User: The target is the DNA-binding response regulator MtrA from Nitrososphaerota: MTIRKILIIDDESDIAFVFKIILEEKGFVANVYNDPFIALSGYKPCYYALVMIDLRLPGMTGFELYNQLRKIDNITKICFLTSSEQFHKQYRSNEFQDFDPNLFIQKPVEITVLIDKITKIIEM

The starting binder is a nanobody: EVQLVESGGGLVQPGGSLRLSCVGSGRMFVYLIVGWYRQAPGQEPEFLARITRGGSADYADSVKGRFTISRDLAKSTVYLQMDYLKPEDTAVYYCNAELKWLLISAWGQGTQVTVSS

Computed backbone of the complex, before any changes:
């Protein structure tokens, strides 16, 4: 039996735990880190089906965290949680052009839409 | 899914007090922002107070000093203590639990508060 494991890295603890609860109700295992440096130091390469990174994190951006993770894991699928404001700023700065737009999940998002997007990313 | 049940409403004389309770179901309730609103017949709903998981509370000017919101995370319950009640406080009182980033918003069915001589 392969239980799909999801890592959530988001400094907004209440949101991250609600995501974890929702994912667990759908049959996933979900782990949460609120601190990107702790998440990076404890990271297990090729262990997760999906890593979900909030673009705004304390001390580094979600893109910086992505780059650090890719130094030690070039296989695991990674998506980003973003606000509409962050999405527009990143699009203008060309950082967006390095990433598949389907790997961005804009907040706010309905639970059913979130689960559908996650499932599609995992199955890509 | 979050379901909310309000209680504690009733008939009270002017100057009296009531404590309303909002009991939430589901594991996520304690992570949601919970607020109290009221609606009198023929009026738009009015925000009264809200409280975060951490206990930070906000109040509408109309009730500041008379109403106190509080939260017991272990009992999954949010309270509204209403003191010095006036006839104009007569309304149906609703609790709401929300997390805007996930478009979560749940409402109770309301509890009637009537302030009358």
């Amino acid at each position: 039996m392969t239980i799909r494991k999801i890592l959530i890295i988001d400094d907004e603890s209440d949101i991250a735990f609600v995501f974890k609860i929702i994912l667990e109700e759908k049959g996933f295992v979900a782990n949460v880190y609120n601190d990107p440096f702790i998440a990076l130091s404890g990271y297990k390469p090729c262990y997760y089906a999906l890593v979900m990174i909030d673009l705004r994190l304390p001390g580094m951006t979600g893109f910086e965290l992505y780059n650090q993770l890719r130094k030690i894991d070039n296989i695991t699928k990674i998506c980003f949680l973003t606000s509409s404001e962050q999405f527009h700023k990143q699009y203008r700065s060309n950082e967006f052009q390095d990433f598949d737009p389907n790997l961005f999940i804009q907040k706010p998002v309905e639970i059913t839409v979130l689960i559908d997007k996650i499932t599609k990313i995992i199955e890509m | 899914e979050v379901q909310l049940v309000e209680s504690g409403g009733g008939l009270v004389q002017p100057g009296g007090s009531l404590r309303l309770s909002c009991v939430g179901s589901g594991r996520m309730f304690v992570y949601l922002i919970v607020g109290w609103y009221r609606q009198a017949p023929g009026q738009e709903p009015e925000f009264l107070a809200r409280i975060t998981r951490g206990g930070s509370a906000d109040y509408a000017d109309s009730v500041k000093g008379r109403f106190t919101i509080s939260r017991d995370l272990a009992k999954s319950t949010v309270y509204l203590q209403m003191d010095y009640l006036k006839p104009e406080d007569t309304a149906v009182y609703y609790c709401n639990a929300e997390l805007k980033w996930l478009l979560i918003s749940a409402w109770g069915q309301g509890t009637q508060v009537t302030v009358s001589s």

Where do they meet?

Expert: The site spans a largely hydrophobic helical face of the target, from Asp14 to Glu25, a loop from Lys107 to Glu110, and the helical Ile111 and Leu114. The binder's CDR1 lies against the helical face, CDR2 reaches target Asp14, and CDR3 bridges helix and loop. Numbering is sequential along each chain and follows no antibody scheme. All structures and the effects of all replacements are computed predictions, not measurements.

User: With the starting design as the template, would the binder bind better or worse after L103K?

Expert: Neither, predicted binding is similar, so the template stays. In CDR3, lysine lies against target Pro108, Val109 and Glu110 just as leucine does, probably using the hydrocarbon part of its side chain.

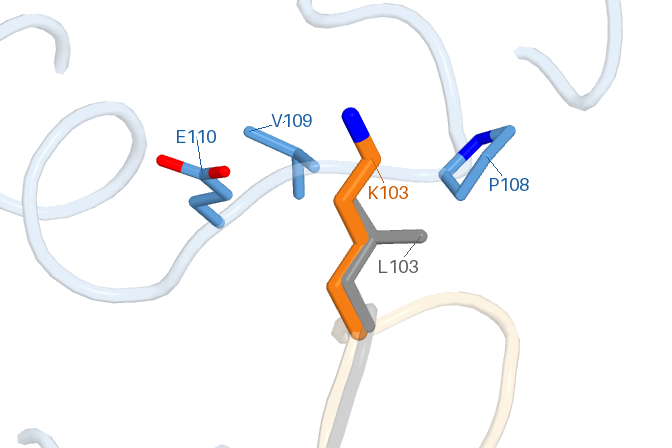
L103K beside target Pro108, Val109 and Glu110, with the old side chain gray, the new one orange and target residues blue. In every panel, a dashed line is a polar contact in that particular model; some don't hold up in repeat predictions, and the text doesn't count them.

User: Is the L102F mutant worse at binding than the template?

Expert: No, it is predicted to be better, and it becomes the template. Leu102 in CDR3 touches target Val18 and Phe19, while phenylalanine also reaches Ile15, Ile22 and Leu114. In this setting, the larger ring seems to fill the hydrophobic space between the helices more fully. Nearby, binder Trp101 trades target Ser83 for Leu81 and Val109.

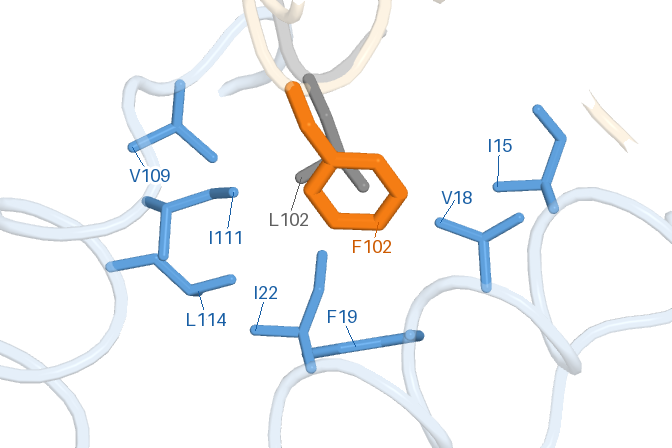
L102F among target Ile15, Val18, Phe19, Ile22 and Leu114.

User: Could M28F give the binder a tighter hold?

Expert: No, a far looser hold is predicted, so Met28 stays. Both side chains at this CDR1 position touch target Val18 and Ile21, but in the mutant, binder Arg27 loses its salt bridge to target Glu24 and rests against Glu25. The rigid ring may shift the loop where flexible methionine fits easily.

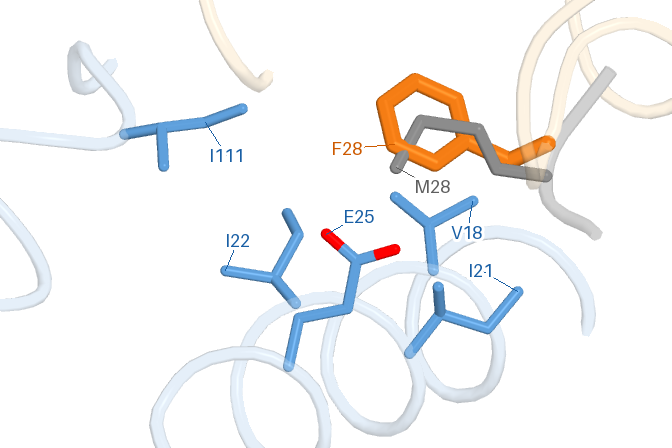
M28F with target Val18, Ile21, Ile22 and Glu25.

User: Should R27M be considered a downgrade from the template?

Expert: Yes, a predicted downgrade, and it is dropped. Methionine preserves this CDR1 position's contact with target Ile21 but, being neutral, cannot form arginine's salt bridge to Glu24. That suggests the charge pair matters, although binder Leu99 also loses touch with target Ile15.

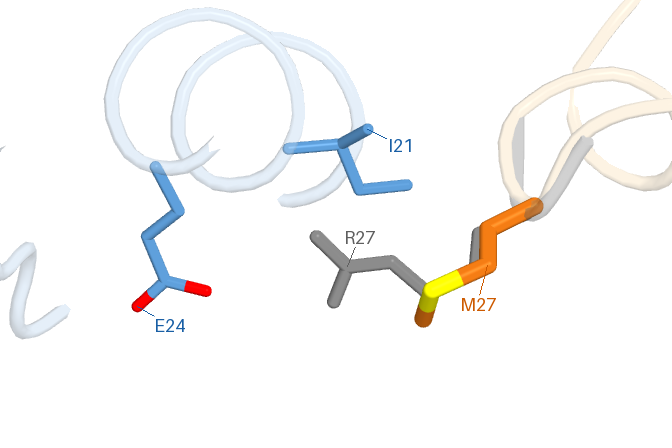
R27M with target Ile21 and Glu24.

User: Would binding be better or worse after Y31W+F102S?

Expert: Far worse, by the prediction, so neither is kept. In the template, Tyr31 of CDR1 covers target Asp14, Phe17, Val18 and Ile21, and binder Phe102 sits between the helices. The mutant cannot be placed reliably, so its contacts are unknown. Small, polar serine may leave a hydrophobic gap, or tryptophan may crowd the helix, but their effects cannot be separated.

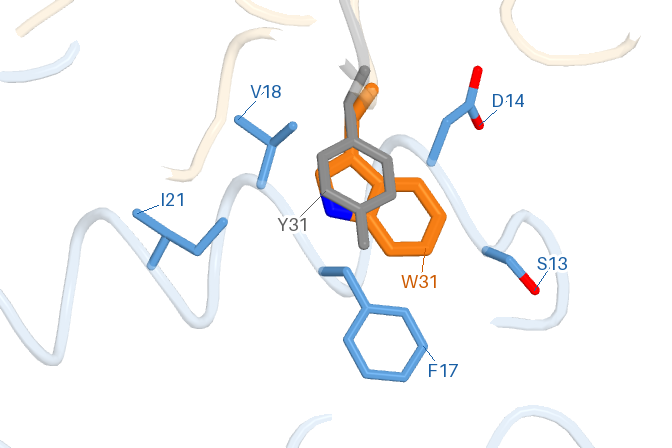
Y31W with target Ser13, Asp14, Phe17, Val18 and Ile21.

User: Is the W101L+I104R mutant worse at binding than the template?

Expert: Yes, it is expected to be worse, and the template stands. In CDR3, Leu101 keeps the backbone hydrogen bond to target Val109 and the contact with Lys107, but gives up tryptophan's packing against Ile15, Leu81 and Val109 while gaining Phe19. Binder Arg104 finds no stable partner, whereas isoleucine touches target Ile111. Binder Leu99 also leaves target Ile15 and Val18. Lost hydrophobic contact is a plausible cause, though neither replacement can be blamed alone.

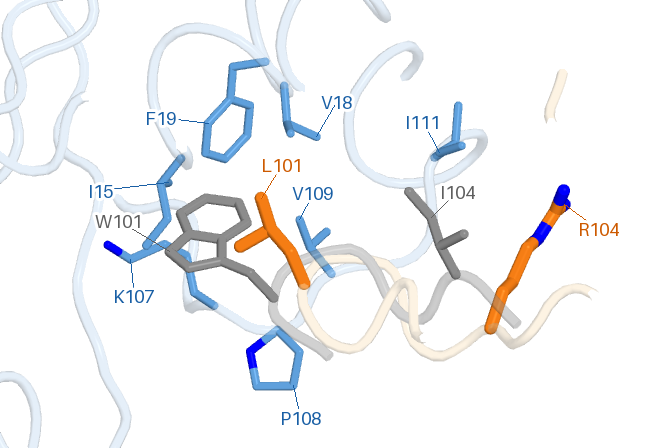
W101L+I104R with target Ile15, Phe19, Lys107, Val109 and Ile111.

User: Could I104D tighten the hold on the target?

Expert: No, the modelled hold is much looser, so Ile104 remains. Aspartate still touches target Ile111, hydrogen-bonds to its backbone and reaches Glu110, and binder Lys100 gains a salt bridge to target Glu12. However, binder Leu99 and Phe102 both lose target Ile15, and Phe102 also loses Val18. The new polar contacts apparently do not repay the disturbed packing and the cost of putting a carboxylate against hydrophobic and acidic neighbours.

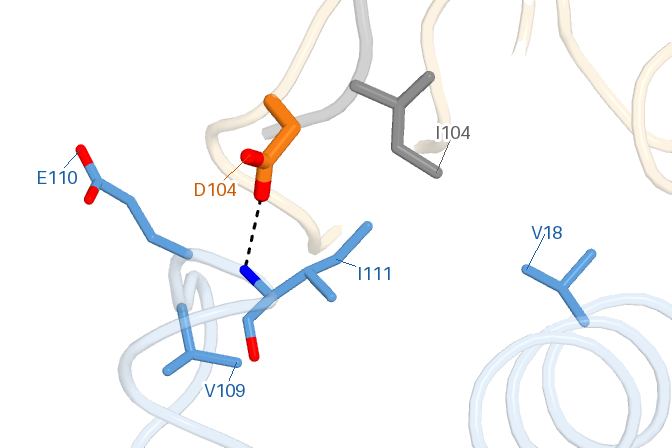
I104D with target Val18, Val109, Glu110 and Ile111.

User: Does L103R count as a downgrade?

Expert: No, it is essentially a lateral move in predicted binding, and it is not adopted. Arginine lies along target Pro108, Val109 and Glu110 as leucine does. Like lysine, it forms no salt bridge with Glu110, so a nearby opposite charge does not guarantee a gain.

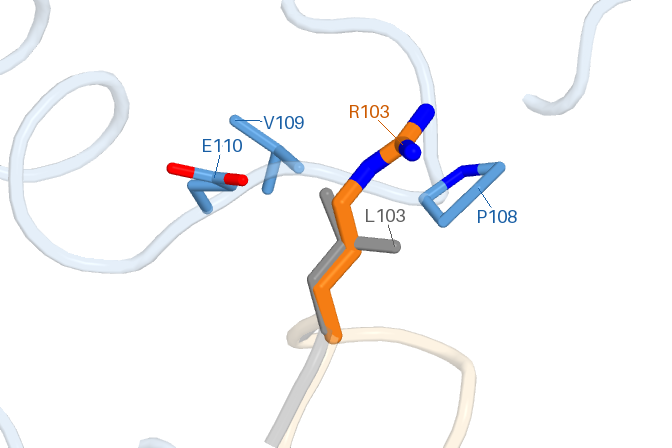
L103R beside target Pro108, Val109 and Glu110.

User: Would the binder bind better or worse after Y31N?

Expert: Worse, according to the prediction, so Tyr31 stays. Asparagine hydrogen-bonds to target Asp14 and still touches Phe17 and Val18, but no longer reaches Ile21. The tyrosine ring's broad coverage of the helix seems worth more than the added hydrogen bond.

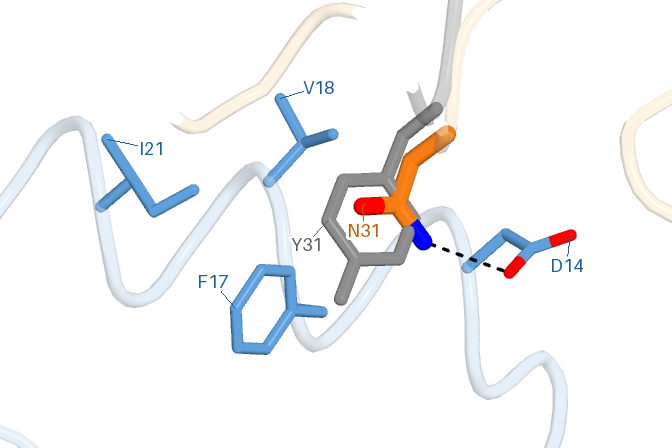
Y31N with target Asp14, Phe17, Val18 and Ile21.

User: Is the W101E mutant worse at binding than the template?

Expert: No, its computed binding is better, and the template now carries L102F+W101E. Glutamate retains the contacts with target Ile15 and Lys107 and the backbone hydrogen bond to Val109, while shedding tryptophan's packing against Leu81 and Val109. Its negative charge may suit the positive Lys107, but no salt bridge appears, so the contacts alone do not explain the gain.

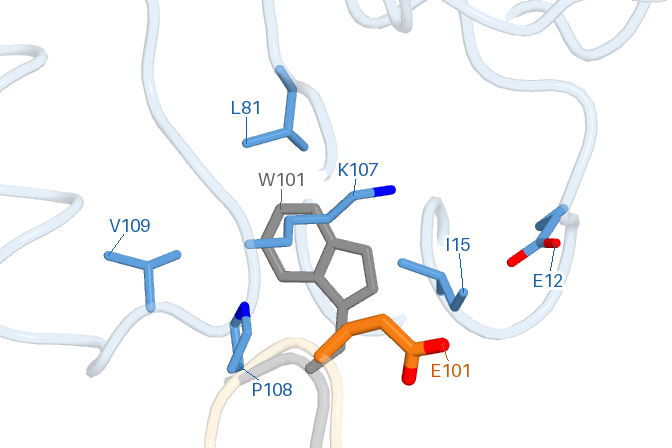
W101E with target Ile15, Leu81, Lys107 and Val109.

User: Could L103V give a tighter hold?

Expert: No, the predicted hold stays similar, and the template keeps Leu103. The shorter, branched valine touches the same target residues, Pro108, Val109 and Glu110. This contact may depend more on where the binder's loop runs than on the side chain's size or charge.

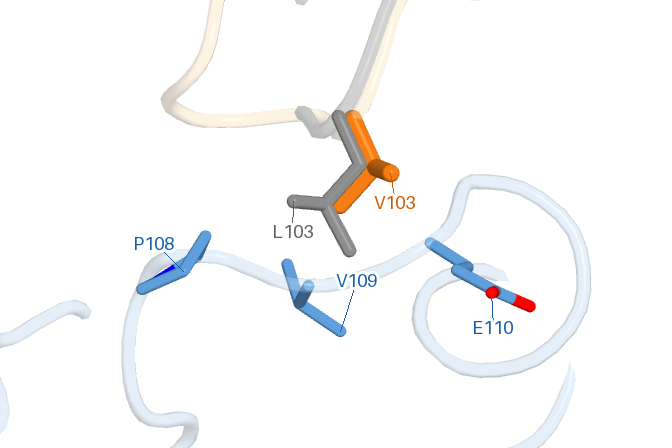
L103V beside target Pro108, Val109 and Glu110.

User: Should A57T be seen as a downgrade?

Expert: No, it is modelled as a sideways step and is not carried forward. Neither alanine nor threonine at this CDR2 position makes lasting contact with the target, which probably explains the indifference.

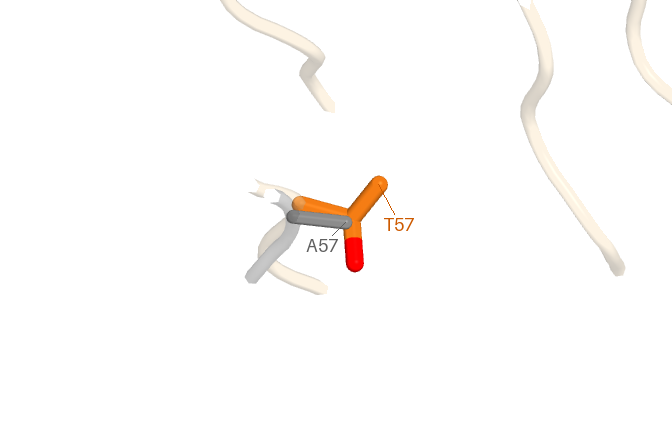
A57T, with no target residue close enough to be drawn.

User: Would binding be better or worse after F102L+L103K?

Expert: Neither, it is expected to be similar, so the template is unchanged. Binder Leu102 keeps target Val18 and Phe19 but loses Ile15 and Leu114, while Lys103 keeps the usual loop contacts. Binder Arg53 also loses its salt bridge to target Asp14. These losses do not explain an even result. Phenylalanine's earlier advantage may depend on its neighbours, which here include Glu101 and Lys103.

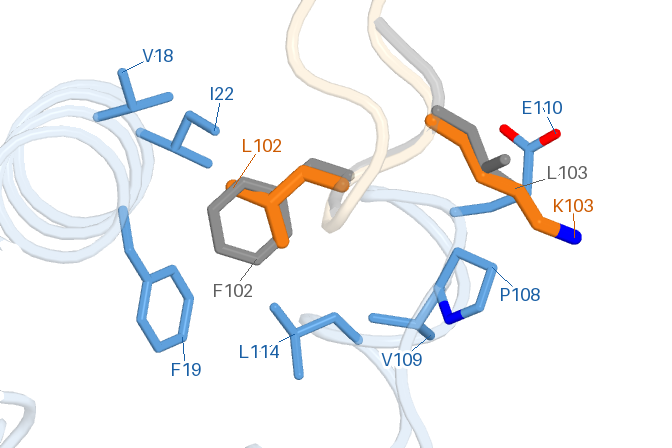
F102L+L103K with target Val18, Phe19, Pro108, Val109, Glu110 and Leu114.

User: Is the L99R+K100P mutant worse at binding than the template?

Expert: No, it is predicted to bind better, and both CDR3 replacements join the template. Binder Arg99 lies against target Ile15 and Val18 as leucine does, and Pro100, like lysine, only grazes target Pro108. The unchanged contacts offer no explanation. Proline might stiffen the loop, and arginine might suit the acidic surroundings of target Asp14, but neither can be credited separately.

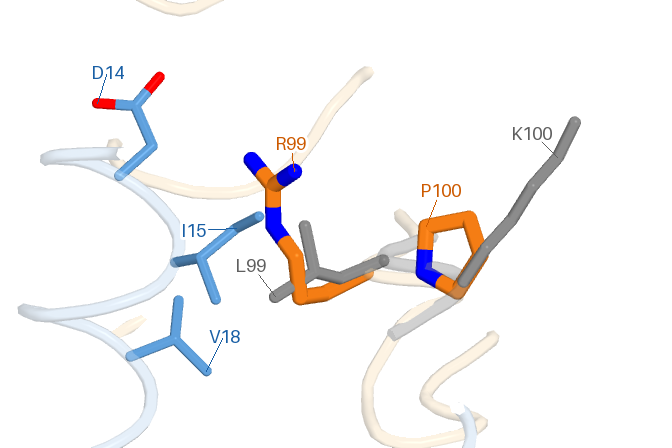
L99R+K100P with target Asp14, Ile15 and Val18.

User: Could E101R give the binder a tighter hold?

Expert: No, the computed hold is far looser, so Glu101 stays. Arginine keeps the backbone hydrogen bond to target Val109 and the contacts with Ile15 and Lys107, and even adds a salt bridge to Glu12. But it brings positive charge close to Lys107, and binder Arg99 loses target Val18. Repulsion is a likely cause, consistent with glutamate outperforming tryptophan here.

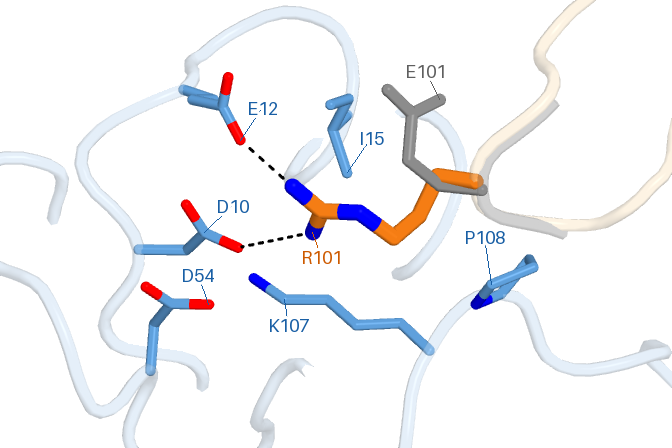
E101R with target Glu12, Ile15, Lys107 and Pro108.

User: Which design is best overall?

Expert: The template carrying L99R+K100P+W101E+L102F, which has a confidently modelled interface and is predicted to bind far better than the start. Its sequence is: EVQLVESGGGLVQPGGSLRLSCVGSGRMFVYLIVGWYRQAPGQEPEFLARITRGGSADYADSVKGRFTISRDLAKSTVYLQMDYLKPEDTAVYYCNAERPEFLISAWGQGTQVTVSS

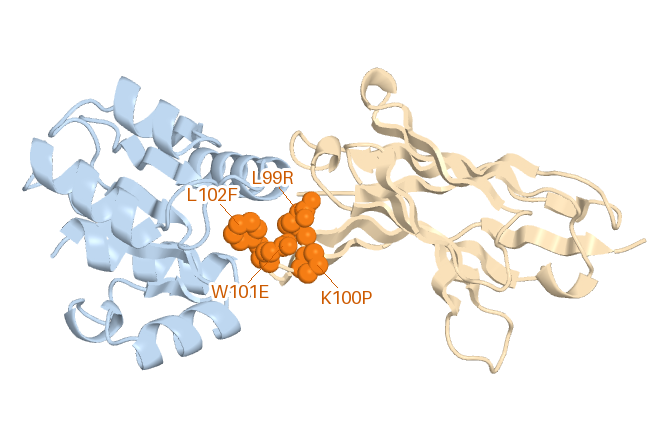
The whole final complex, with the target pale blue, the binder pale orange and the side chains changed by L99R+K100P+W101E+L102F as orange spheres.

User: What does this target want from a binder?

Expert: The predictions favor hydrophobic coverage of the helical face, with complementary charges at its edges. In CDR1, that means Arg27 pairing with target Glu24, flexible Met28 against target Val18 and Ile21, and aromatic Tyr31 across the helix. In CDR3, they favor acidic Glu101 near target Lys107, its backbone bonded to Val109, a hydrophobic residue such as Phe102 between the helices, and nonpolar Ile104 against target Ile111. Binder Arg99 and Pro100 are favored as a pair, while position 103 accepts leucine, valine, lysine or arginine, and position 57 accepts threonine.

In the binder, the predictions argue against losing the charge at 27, phenylalanine at 28, a small polar residue at 31, positive charge at 101 and aspartate at 104, as well as the combinations Y31W+F102S and W101L+I104R. An added hydrogen bond or salt bridge is not expected to help here when it comes at the cost of packing against the helix.